# Designing an antibody Fv against an AlpA family phage regulatory protein

Target, an AlpA family phage regulatory protein from Xanthomonas: MTNNDPRASRLINSEATACLVGVALNTLAALVREGDFPAPIRLGPRATFYDRDAVRAWLDYQRDARGTVRRSPGRRSAA

Starting Fv, with heavy and light chains each numbered sequentially: VH: EVKLLESGPGLVAPSESLSITCTISGFDLTEYEGSWIRQPPGKGLEWLGVIWLNGPTDFNSLFKSRLSITRDNSKSQVFLEMDSLQTDDTAMYYCAKRRLFRGKTYWGQGTSVTVSS VL: EIVMTQSPKFMSTSIGDRVNITCKATQNNHFRATWYQQKPGQSPQALIFLALNRRTGVPARFTGSGSGTDFTLTINNVKSEDLADYFCLQHDKKQRTFGSGTKLEIK

Predicted starting complex, target first:
């Protein structure tokens, strides 16, 4: 997956992926092991990447769990 | 282990209402979105609607005027109600649950509903 | 609303063959497609989620490809247990739509 792969410009490493999802690296690893997170792309023995657009689509699919749906004014996750 | 079981009336007369209960064992409803899907005999799958963790619902626009989805967290139950049934509403009705952040989707075995005089 | 146009409607194939089933969305759906298998007399089971990702326990001969508007499920080395109906699903945040389905028969 190098210069001629249309996905190469969208690849992000595990640290950037965890940051984008808003979780620690060990939590990201658990998401990957449980089978419902976009599969990592391995470009070498220690070169693990993710497709950024797939990760964003996964986040959209998780909409309620990320606080995108607000509770009533008396109880807010940020309050 | 998570299990889902649909329970419905089996037979419904035309123009009457349908009520189906999905009972979930093994997990708390507050971790799952709840979807309803149906399948007419010999045909494909039709998504009916979803109830989200915090209670809001979304429905297939084709069925929205006839559908209601509610739940009772204390009984681990989700309910589908559909009004004004006609013979073409004959189908297998499934509930499905997806655990957020854990990713696994569970389907019930389905309950058959026949709309006939 | 995004409409998923699935083809073919029917496919008759032999053990060992390669099968492609396609879904085309009316709008850019990014990776928001899931492929389901429904064996006779059973509830549907997810094979591929987010267009590309095989669910745990699904054989490697099932692969998903595509993004945007064109999605493909490929079954390599078809086996007798692959006799089933196959459905794509788009899952936009407020609406979900199944493709019409593909019946796969084994000769």
């Amino acid at each position: 997956m190098t210069n001629n792969d249309p996905r190469a410009s969208r690849l992000i490493n595990s640290e950037a992926t965890a940051c984008l999802v808003g979780v620690a690296l060990n939590t990201l690893a658990a998401l990957v092991r449980e089978g419902d997170f976009p599969a990592p792309i391995r470009l070498g023995p220690r070169a693990t990447f993710y497709d950024r657009d797939a990760v964003r689509a996964w986040l959209d699919y998780q909409r309620d769990a990320r606080g995108t749906v607000r509770r009533s004014p008396g109880r807010r996750s940020a309050a | 282990e998570v299990k889902l079981l649909e329970s419905g009336p089996g037979l419904v007369a035309p123009s009457e209402s349908l009520s189906i209960t999905c009972t979930i064992s093994g997990f708390d409803l507050t971790e799952y979105e709840g979807s309803w899907i149906r399948q007419p005999p010999g045909k494909g799958l039709e998504w009916l609607g979803v109830i989200w963790l915090n209670g809001p619902t979304d429905f297939n626009s084709l069925f929205k005027s006839r559908l209601s989805i509610t739940r009772d967290n204390s009984k681990s139950q989700v309910f589908l109600e559909m009004d004004s049934l006609q013979t073409d509403d004959t189908a297998m009705y499934y509930c499905a649950k997806r655990r957020l952040f854990r990713g696994k989707t569970y389907w019930g075995q389905g309950t058959s509903v026949t709309v006939s005089s | 609303e995004i409409v998923m146009t699935q083809s073919p409607k029917f496919m008759s194939t032999s053990i060992g063959d390669r099968v492609n089933i396609t879904c085309k969305a009316t709008q850019n759906n990014h990776f928001r497609a899931t492929w389901y298998q429904q064996k006779p007399g059973q509830s549907p089971q997810a094979l591929i989620f987010l267009a590309l990702n095989r669910r745990t326990g699904v054989p490697a001969r099932f692969t998903g490809s595509g993004s945007g508007t064109d999605f493909t499920l490929t079954i390599n080395n078809v086996k007798s247990e692959d006799l089933a109906d196959y459905f794509c699903l788009q899952h936009d945040k407020k609406q979900r739509t199944f493709g019409s389905g593909t019946k796969l028969e084994i000769k």

All structures and binding effects here were computational predictions, not experimental measurements.

## 1. Heavy E33, R98 and G103

Heavy E33→F in CDR-H1, with heavy R98→V and G103→R in CDR-H3, was predicted to weaken binding. The replacements removed two charges and added one elsewhere. Neither this design nor the starting Fv could be placed reliably on the target, so contacts offered no explanation. The starting Fv remained the baseline.

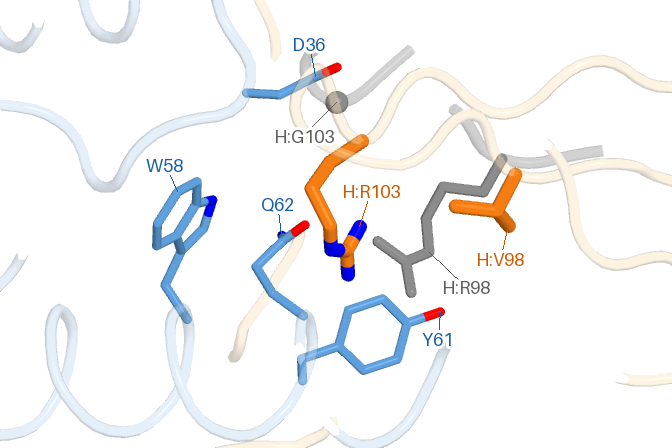
Heavy G103→R and R98→V near target D36, W58, Y61 and Q62, with old side chains gray, new ones orange and target residues blue. Here and below, any dashes link polar atoms that lie close in one sampled model; only those that persist from model to model count as bonds in the text.

## 2. Heavy E33 and light R32

Weaker binding was predicted for heavy E33→M in CDR-H1 together with light R32→L in CDR-L1. Both exchanged a charged side chain for a hydrophobic one, but the binding orientation remained uncertain, leaving the cause unclear. Neither was kept.

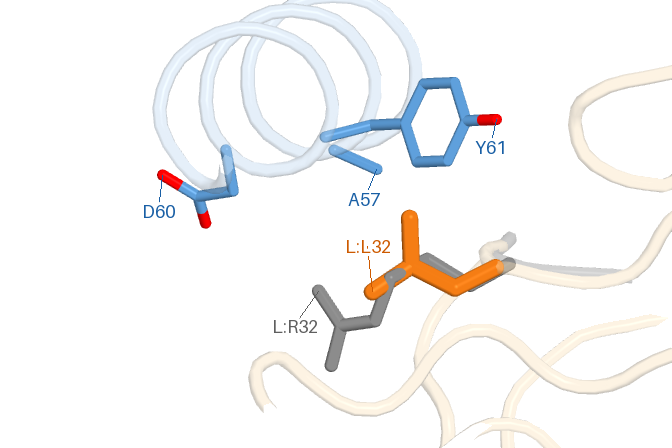
Light R32→L beside target A57, D60 and Y61.

## 3. Heavy F101 and G103

Two CDR-H3 replacements, heavy F101→L and G103→T, were predicted to strengthen binding. The Fv now took up a well-defined position. Heavy L101 made a backbone hydrogen bond to target Q62, while heavy T103 lay against target Y61 and hydrogen-bonded to target D36 through both backbone and side chain.

Threonine offers a hydroxyl and a methyl group, which plausibly suited a spot between a carboxylate and an aromatic ring, although its effect could not be separated from the leucine's. This design became the baseline.

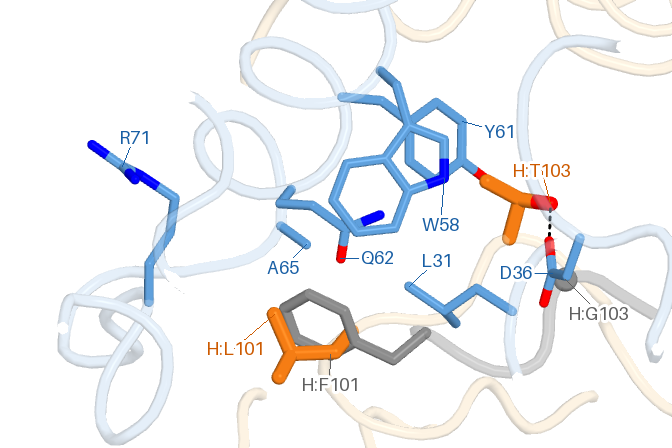
Heavy F101→L and G103→T with target D36, Y61 and Q62.

## 4. Light F31 and F49

Combining light F31→Y in CDR-L1 with light F49→D in the framework was predicted to weaken binding. Light F31 had rested on target D53, A54 and A57, and light F49 on target G35, D36 and F37. The new design had no dependable placement. An aspartate near target D36 may have been repelled, and the tyrosine hydroxyl may have fitted poorly by the alanines. Both were dropped.

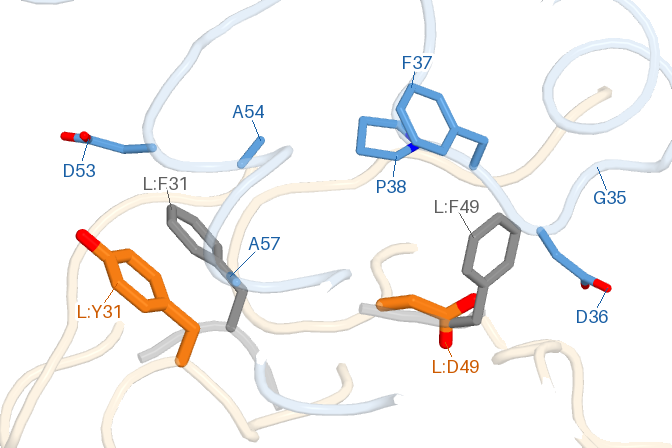
Light F31→Y and F49→D with target G35 to P38, D53, A54 and A57.

## 5. Heavy N54 and T103, light H91

Predicted binding weakened with heavy N54→L in CDR-H2, heavy T103→A in CDR-H3 and light H91→Y in CDR-L3. Heavy N54 had only grazed target T68, but heavy T103 and light H91 had both contacted target Y61. Alanine could not supply threonine's side-chain hydrogen bond to target D36, and tyrosine needed more room than histidine. Either might explain why the complex became uncertain. The baseline stood.

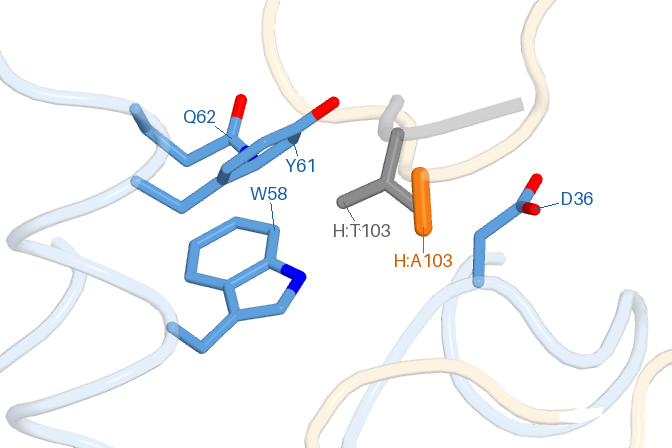
Heavy T103→A near target D36 and Y61.

## 6. Heavy W52, R102 and T103

Heavy W52→R in CDR-H2, with heavy R102→K and T103→V in CDR-H3, left predicted binding about the same. The tryptophan had brushed target D64 and A65. Arginine hydrogen-bonded to the target D64 backbone and ran along target A65 to G67, and as the Fv shifted, heavy E33 and L53 gained contacts on that stretch.

Heavy K102 formed a salt bridge with target D36 but lost the arginine's salt bridge to target E34 and contact with target L31. Heavy V103 kept only the backbone hydrogen bond to target D36. Gains and losses may have cancelled, and the design was not adopted.

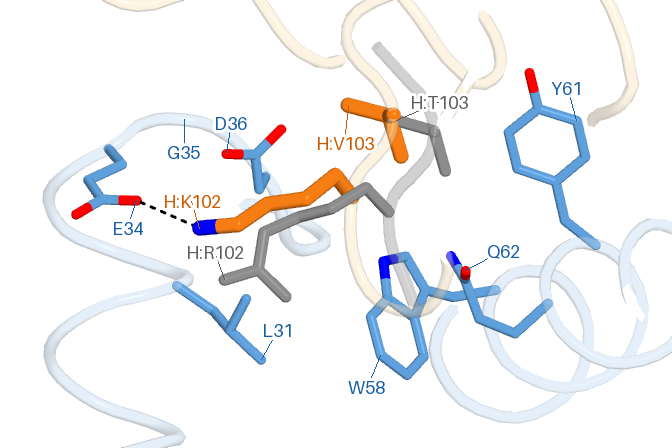
Heavy T103→V and R102→K with target L31, E34, D36 and Y61.

## 7. Heavy W52 and N54

Stronger binding was predicted when heavy W52→R was paired with heavy N54→D in CDR-H2. Heavy R52 again bonded to the target D64 backbone and lay along target A65 to G67. Heavy D54 traded a faint contact with target T68 for a hydrogen bond to the target G67 backbone. The Fv shifted, adding a salt bridge from heavy R102 to target D36 and hydrogen bonds from light T56 to the backbone of target E34 and G35.

Polar side chains seemed to suit the exposed backbone at the end of the target helix. Both replacements entered the baseline.

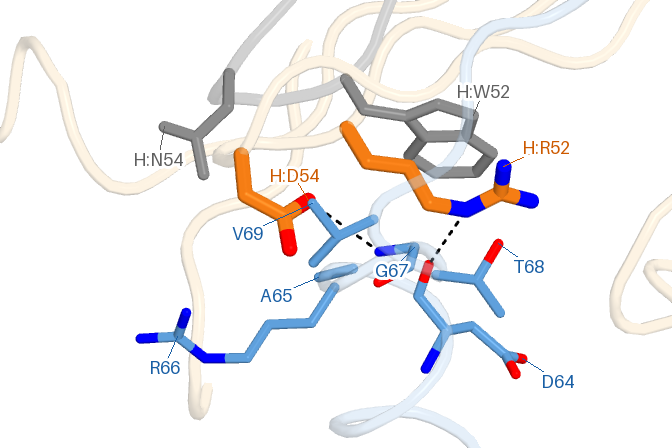
Heavy W52→R and N54→D along target D64 to T68.

## 8. Heavy R102 and light N53

Heavy R102→N in CDR-H3 plus light N53→L in CDR-L2 was predicted to weaken binding greatly. The arginine had formed salt bridges with target E34 and D36, touched target L31 and made a backbone hydrogen bond to target Q62. Light N53 had met target P38 and bonded to the target A39 backbone. Short, neutral asparagine could not span two acids, and leucine had no hydrogen-bonding side chain, which probably explained the loss of a reliable orientation. Neither was retained.

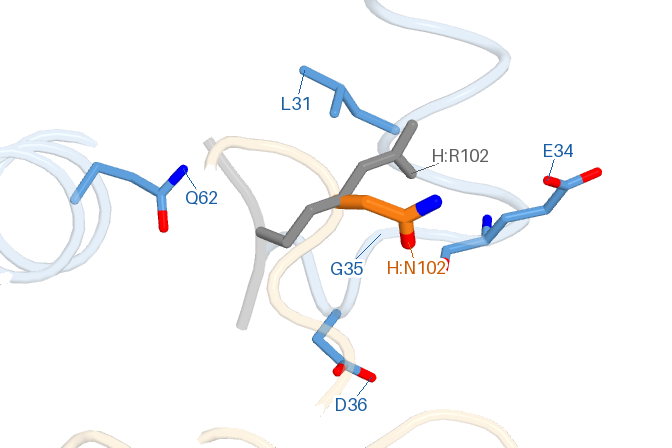
Heavy R102→N with target L31, E34, D36 and Q62.

## 9. Heavy R98 and light F49

Much weaker binding was predicted for heavy R98→L in CDR-H3 with light F49→Y in the framework. Heavy R98 had lain against target Y61 and hydrogen-bonded to its backbone and side chain, bonds that a leucine side chain could not make. The added hydroxyl at light 49 may also have crowded target G35 to F37. The Fv could no longer be placed with confidence, and the baseline was unchanged.

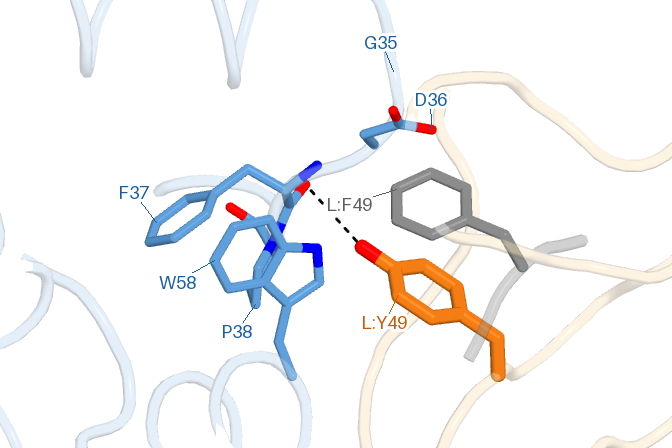
Light F49→Y beside target G35, D36 and F37.

## 10. Heavy T103, light R55 and K93

Together, heavy T103→V in CDR-H3, light R55→Q in CDR-L2 and light K93→S in CDR-L3 were predicted to weaken binding. Valine kept the contact with target Y61 but lacked the hydroxyl that had bonded to target D36. Light Q55 merely skimmed target G35, losing arginine's hydrogen bond to that backbone and its salt bridge to target D36. Light F49 also lost touch with both residues, whereas light S93 still met target D64. Poorer pairing around target D36 was the likeliest cause, and the design was set aside.

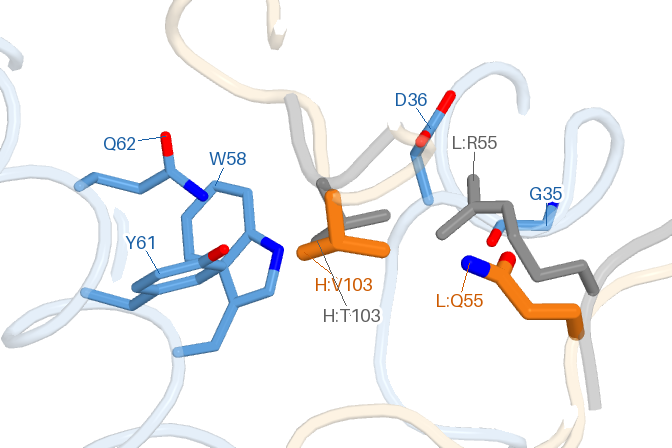
Heavy T103→V and light R55→Q around target G35, D36 and Y61.

## 11. Heavy L101 and T103

The CDR-H3 pair heavy L101→G and T103→V was predicted to weaken binding. Glycine preserved the backbone hydrogen bond to target Q62, while valine again gave up the side-chain bond to target D36. Elsewhere, light L50 lost contact with target Y61, and light R55 its bond to the target G35 backbone. A more flexible loop and the missing hydroxyl may both have contributed. The baseline held.

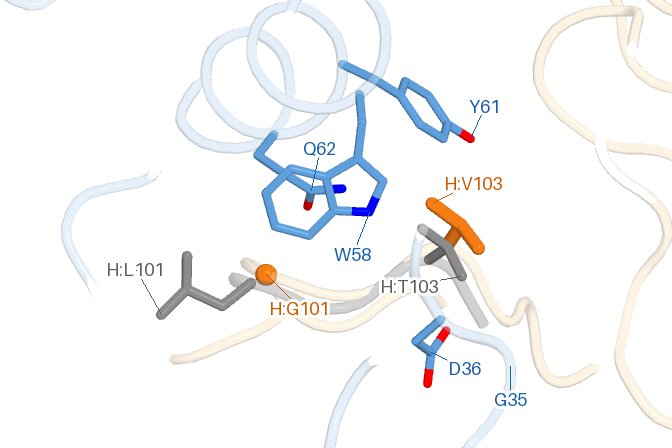
Heavy T103→V and L101→G near target D36, Y61 and Q62.

## 12. Heavy L53 and R99

Predicted binding weakened sharply with heavy L53→I in CDR-H2 and heavy R99→G in CDR-H3. Local contacts did not explain so large a change: isoleucine kept leucine's interactions with target A65 and R66, and heavy 99 had only marginal contact with target Q62 either way.

Heavy R98 lost its hydrogen bond to the target Y61 side chain and heavy R102 its contact with target L31, so glycine may have loosened CDR-H3. Heavy D54 and light L50 did gain contacts, with target R66 and A57 respectively. Both replacements were discarded.

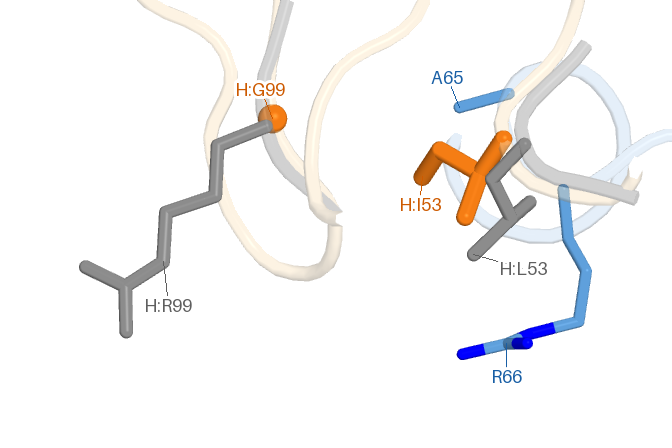
Heavy L53→I and R99→G, with target A65 and R66.

## 13. Light F31 and L50

Light F31→M in CDR-L1 and light L50→Y in CDR-L2 were jointly predicted to weaken binding substantially. The phenylalanine had covered target D53 and A57, and the leucine had nestled against target W58 and Y61. No dependable arrangement emerged afterward. Tyrosine may have been too bulky beside the two target rings, though flexible methionine could also have mattered. The baseline was kept.

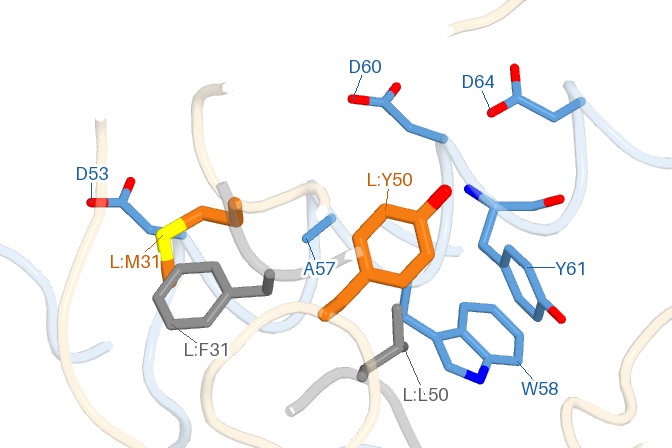
Light L50→Y and F31→M with target D53, A57, W58 and Y61.

## 14. Heavy L100 and light L50

A large weakening of binding was predicted for heavy L100→Y in CDR-H3 with light L50→N in CDR-L2. Heavy L100 had only lightly touched target Q62, A65 and R66, and the new complex was too uncertain to read. Both tyrosine and asparagine at light 50 had now accompanied large losses, suggesting that target W58 and Y61 favored a medium-sized nonpolar partner, although neither was tested alone. Nothing was carried forward.

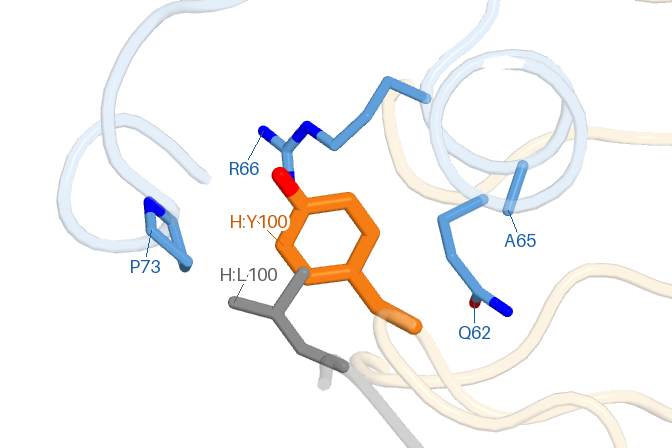
Heavy L100→Y near target Q62, A65 and R66.

## 15. Heavy L53 and light F31

Heavy L53→A in CDR-H2, alongside light F31→L in CDR-L1, was predicted to strengthen binding. Alanine gave up side-chain contact with target A65 and R66 but kept the backbone-to-backbone hydrogen bond to target A65. Light L31 stayed on target A57 while losing target D53.

Heavy D54 gained a backbone bond to target R66, and heavy L100 and T103 settled against target A65 and D36 respectively. Meanwhile, heavy R98 and K104 lost hydrogen bonds to target Y61 and D36, and light F49 left target G35. Smaller side chains may have allowed a better fit, but the contacts were mixed. This became the baseline.

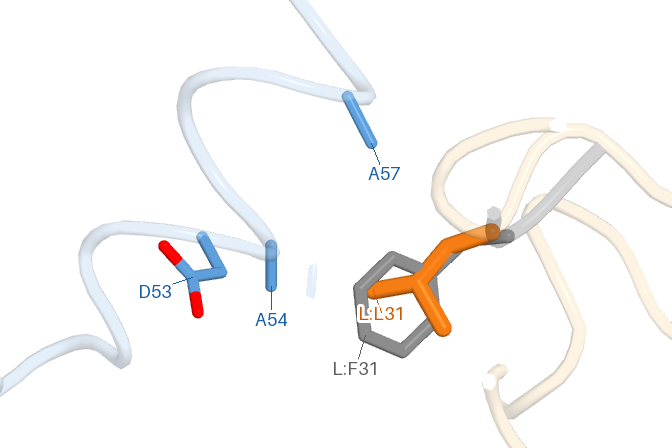
Light F31→L against target D53, A54 and A57.

## 16. Light R32, H91 and Q95

Predicted binding strengthened with light R32→L in CDR-L1 and light H91→Q and Q95→E in CDR-L3. Light R32 had touched target D60 and formed a salt bridge with target D64; leucine instead lay across target A57, D60 and Y61. Light Q91 retained only traces of histidine's contact with target Y61 and hydrogen bond to target D64. Light 95 had no lasting target contact in either form.

Heavy R52 and R98 gained salt bridges to target D64, although heavy E33 also came close to that like charge. Leucine plausibly suited the helix face while other arginines took over the acid. Light R32→L had accompanied a predicted loss in design 2, so its value may have depended on the surrounding residues. All three replacements joined the baseline.

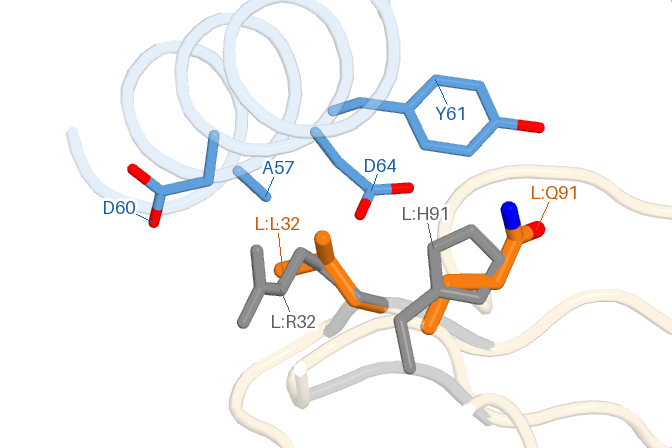
Light R32→L and H91→Q with target A57, D60, Y61 and D64.

## 17. Light H30 and R96

Little change in binding was predicted for light H30→K in CDR-L1 with light R96→H in CDR-L3. Lysine formed a salt bridge to target D60, where histidine had made no stable contact. At light 96, a salt bridge to target D64 became a hydrogen bond, and light D92 ended up near the like charge of target D60. These effects may have offset one another, and the baseline was retained.

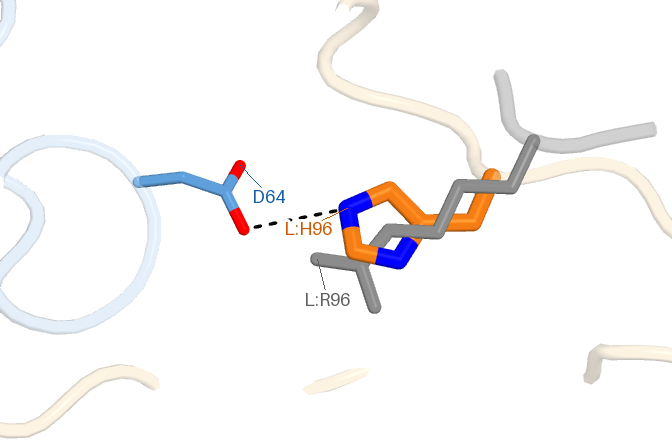
Light R96→H beside target D64.

## What the predictions favored

Design 16 was the best overall, with a confidently modelled interface and much stronger predicted binding than the starting Fv. It carried heavy W52→R, L53→A, N54→D, F101→L and G103→T, and light F31→L, R32→L, H91→Q and Q95→E.

Final Fv: VH: EVKLLESGPGLVAPSESLSITCTISGFDLTEYEGSWIRQPPGKGLEWLGVIRADGPTDFNSLFKSRLSITRDNSKSQVFLEMDSLQTDDTAMYYCAKRRLLRTKTYWGQGTSVTVSS VL: EIVMTQSPKFMSTSIGDRVNITCKATQNNHLLATWYQQKPGQSPQALIFLALNRRTGVPARFTGSGSGTDFTLTINNVKSEDLADYFCLQQDKKERTFGSGTKLEIK

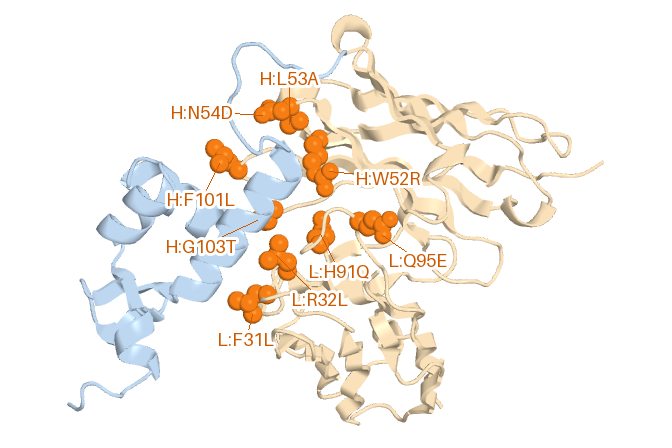
The final complex, with the target pale blue, the Fv pale orange and side chains that differ from the start as orange spheres.

Every design changed several residues, so preferences at single positions were inferences. The predictions favored arginines facing the target's acids: heavy R102 at target E34 and D36, light R55 at target D36, and heavy R52, heavy R98 and light R96 at target D64. They also favored a small hydroxyl-bearing residue, heavy T103, between target D36 and Y61.

The target helix face around A54, A57, W58 and Y61 suited medium-sized hydrophobic side chains, supplied by leucines at light 31, 32 and 50. The preceding target loop was met by light F49 at target F37 and by light N53, bonded to the target A39 backbone. At the helix's far end, a small heavy A53 bonded backbone to backbone with target A65, and acidic heavy D54 paired with target R66.

The predictions argued against removing the CDR-H3 arginines, introducing glycine into that loop, or stripping hydrogen-bonding and positively charged partners from target D36. They also disfavored tyrosine or small polar residues at light 49 and 50, where phenylalanine and leucine met the target's aromatic rings.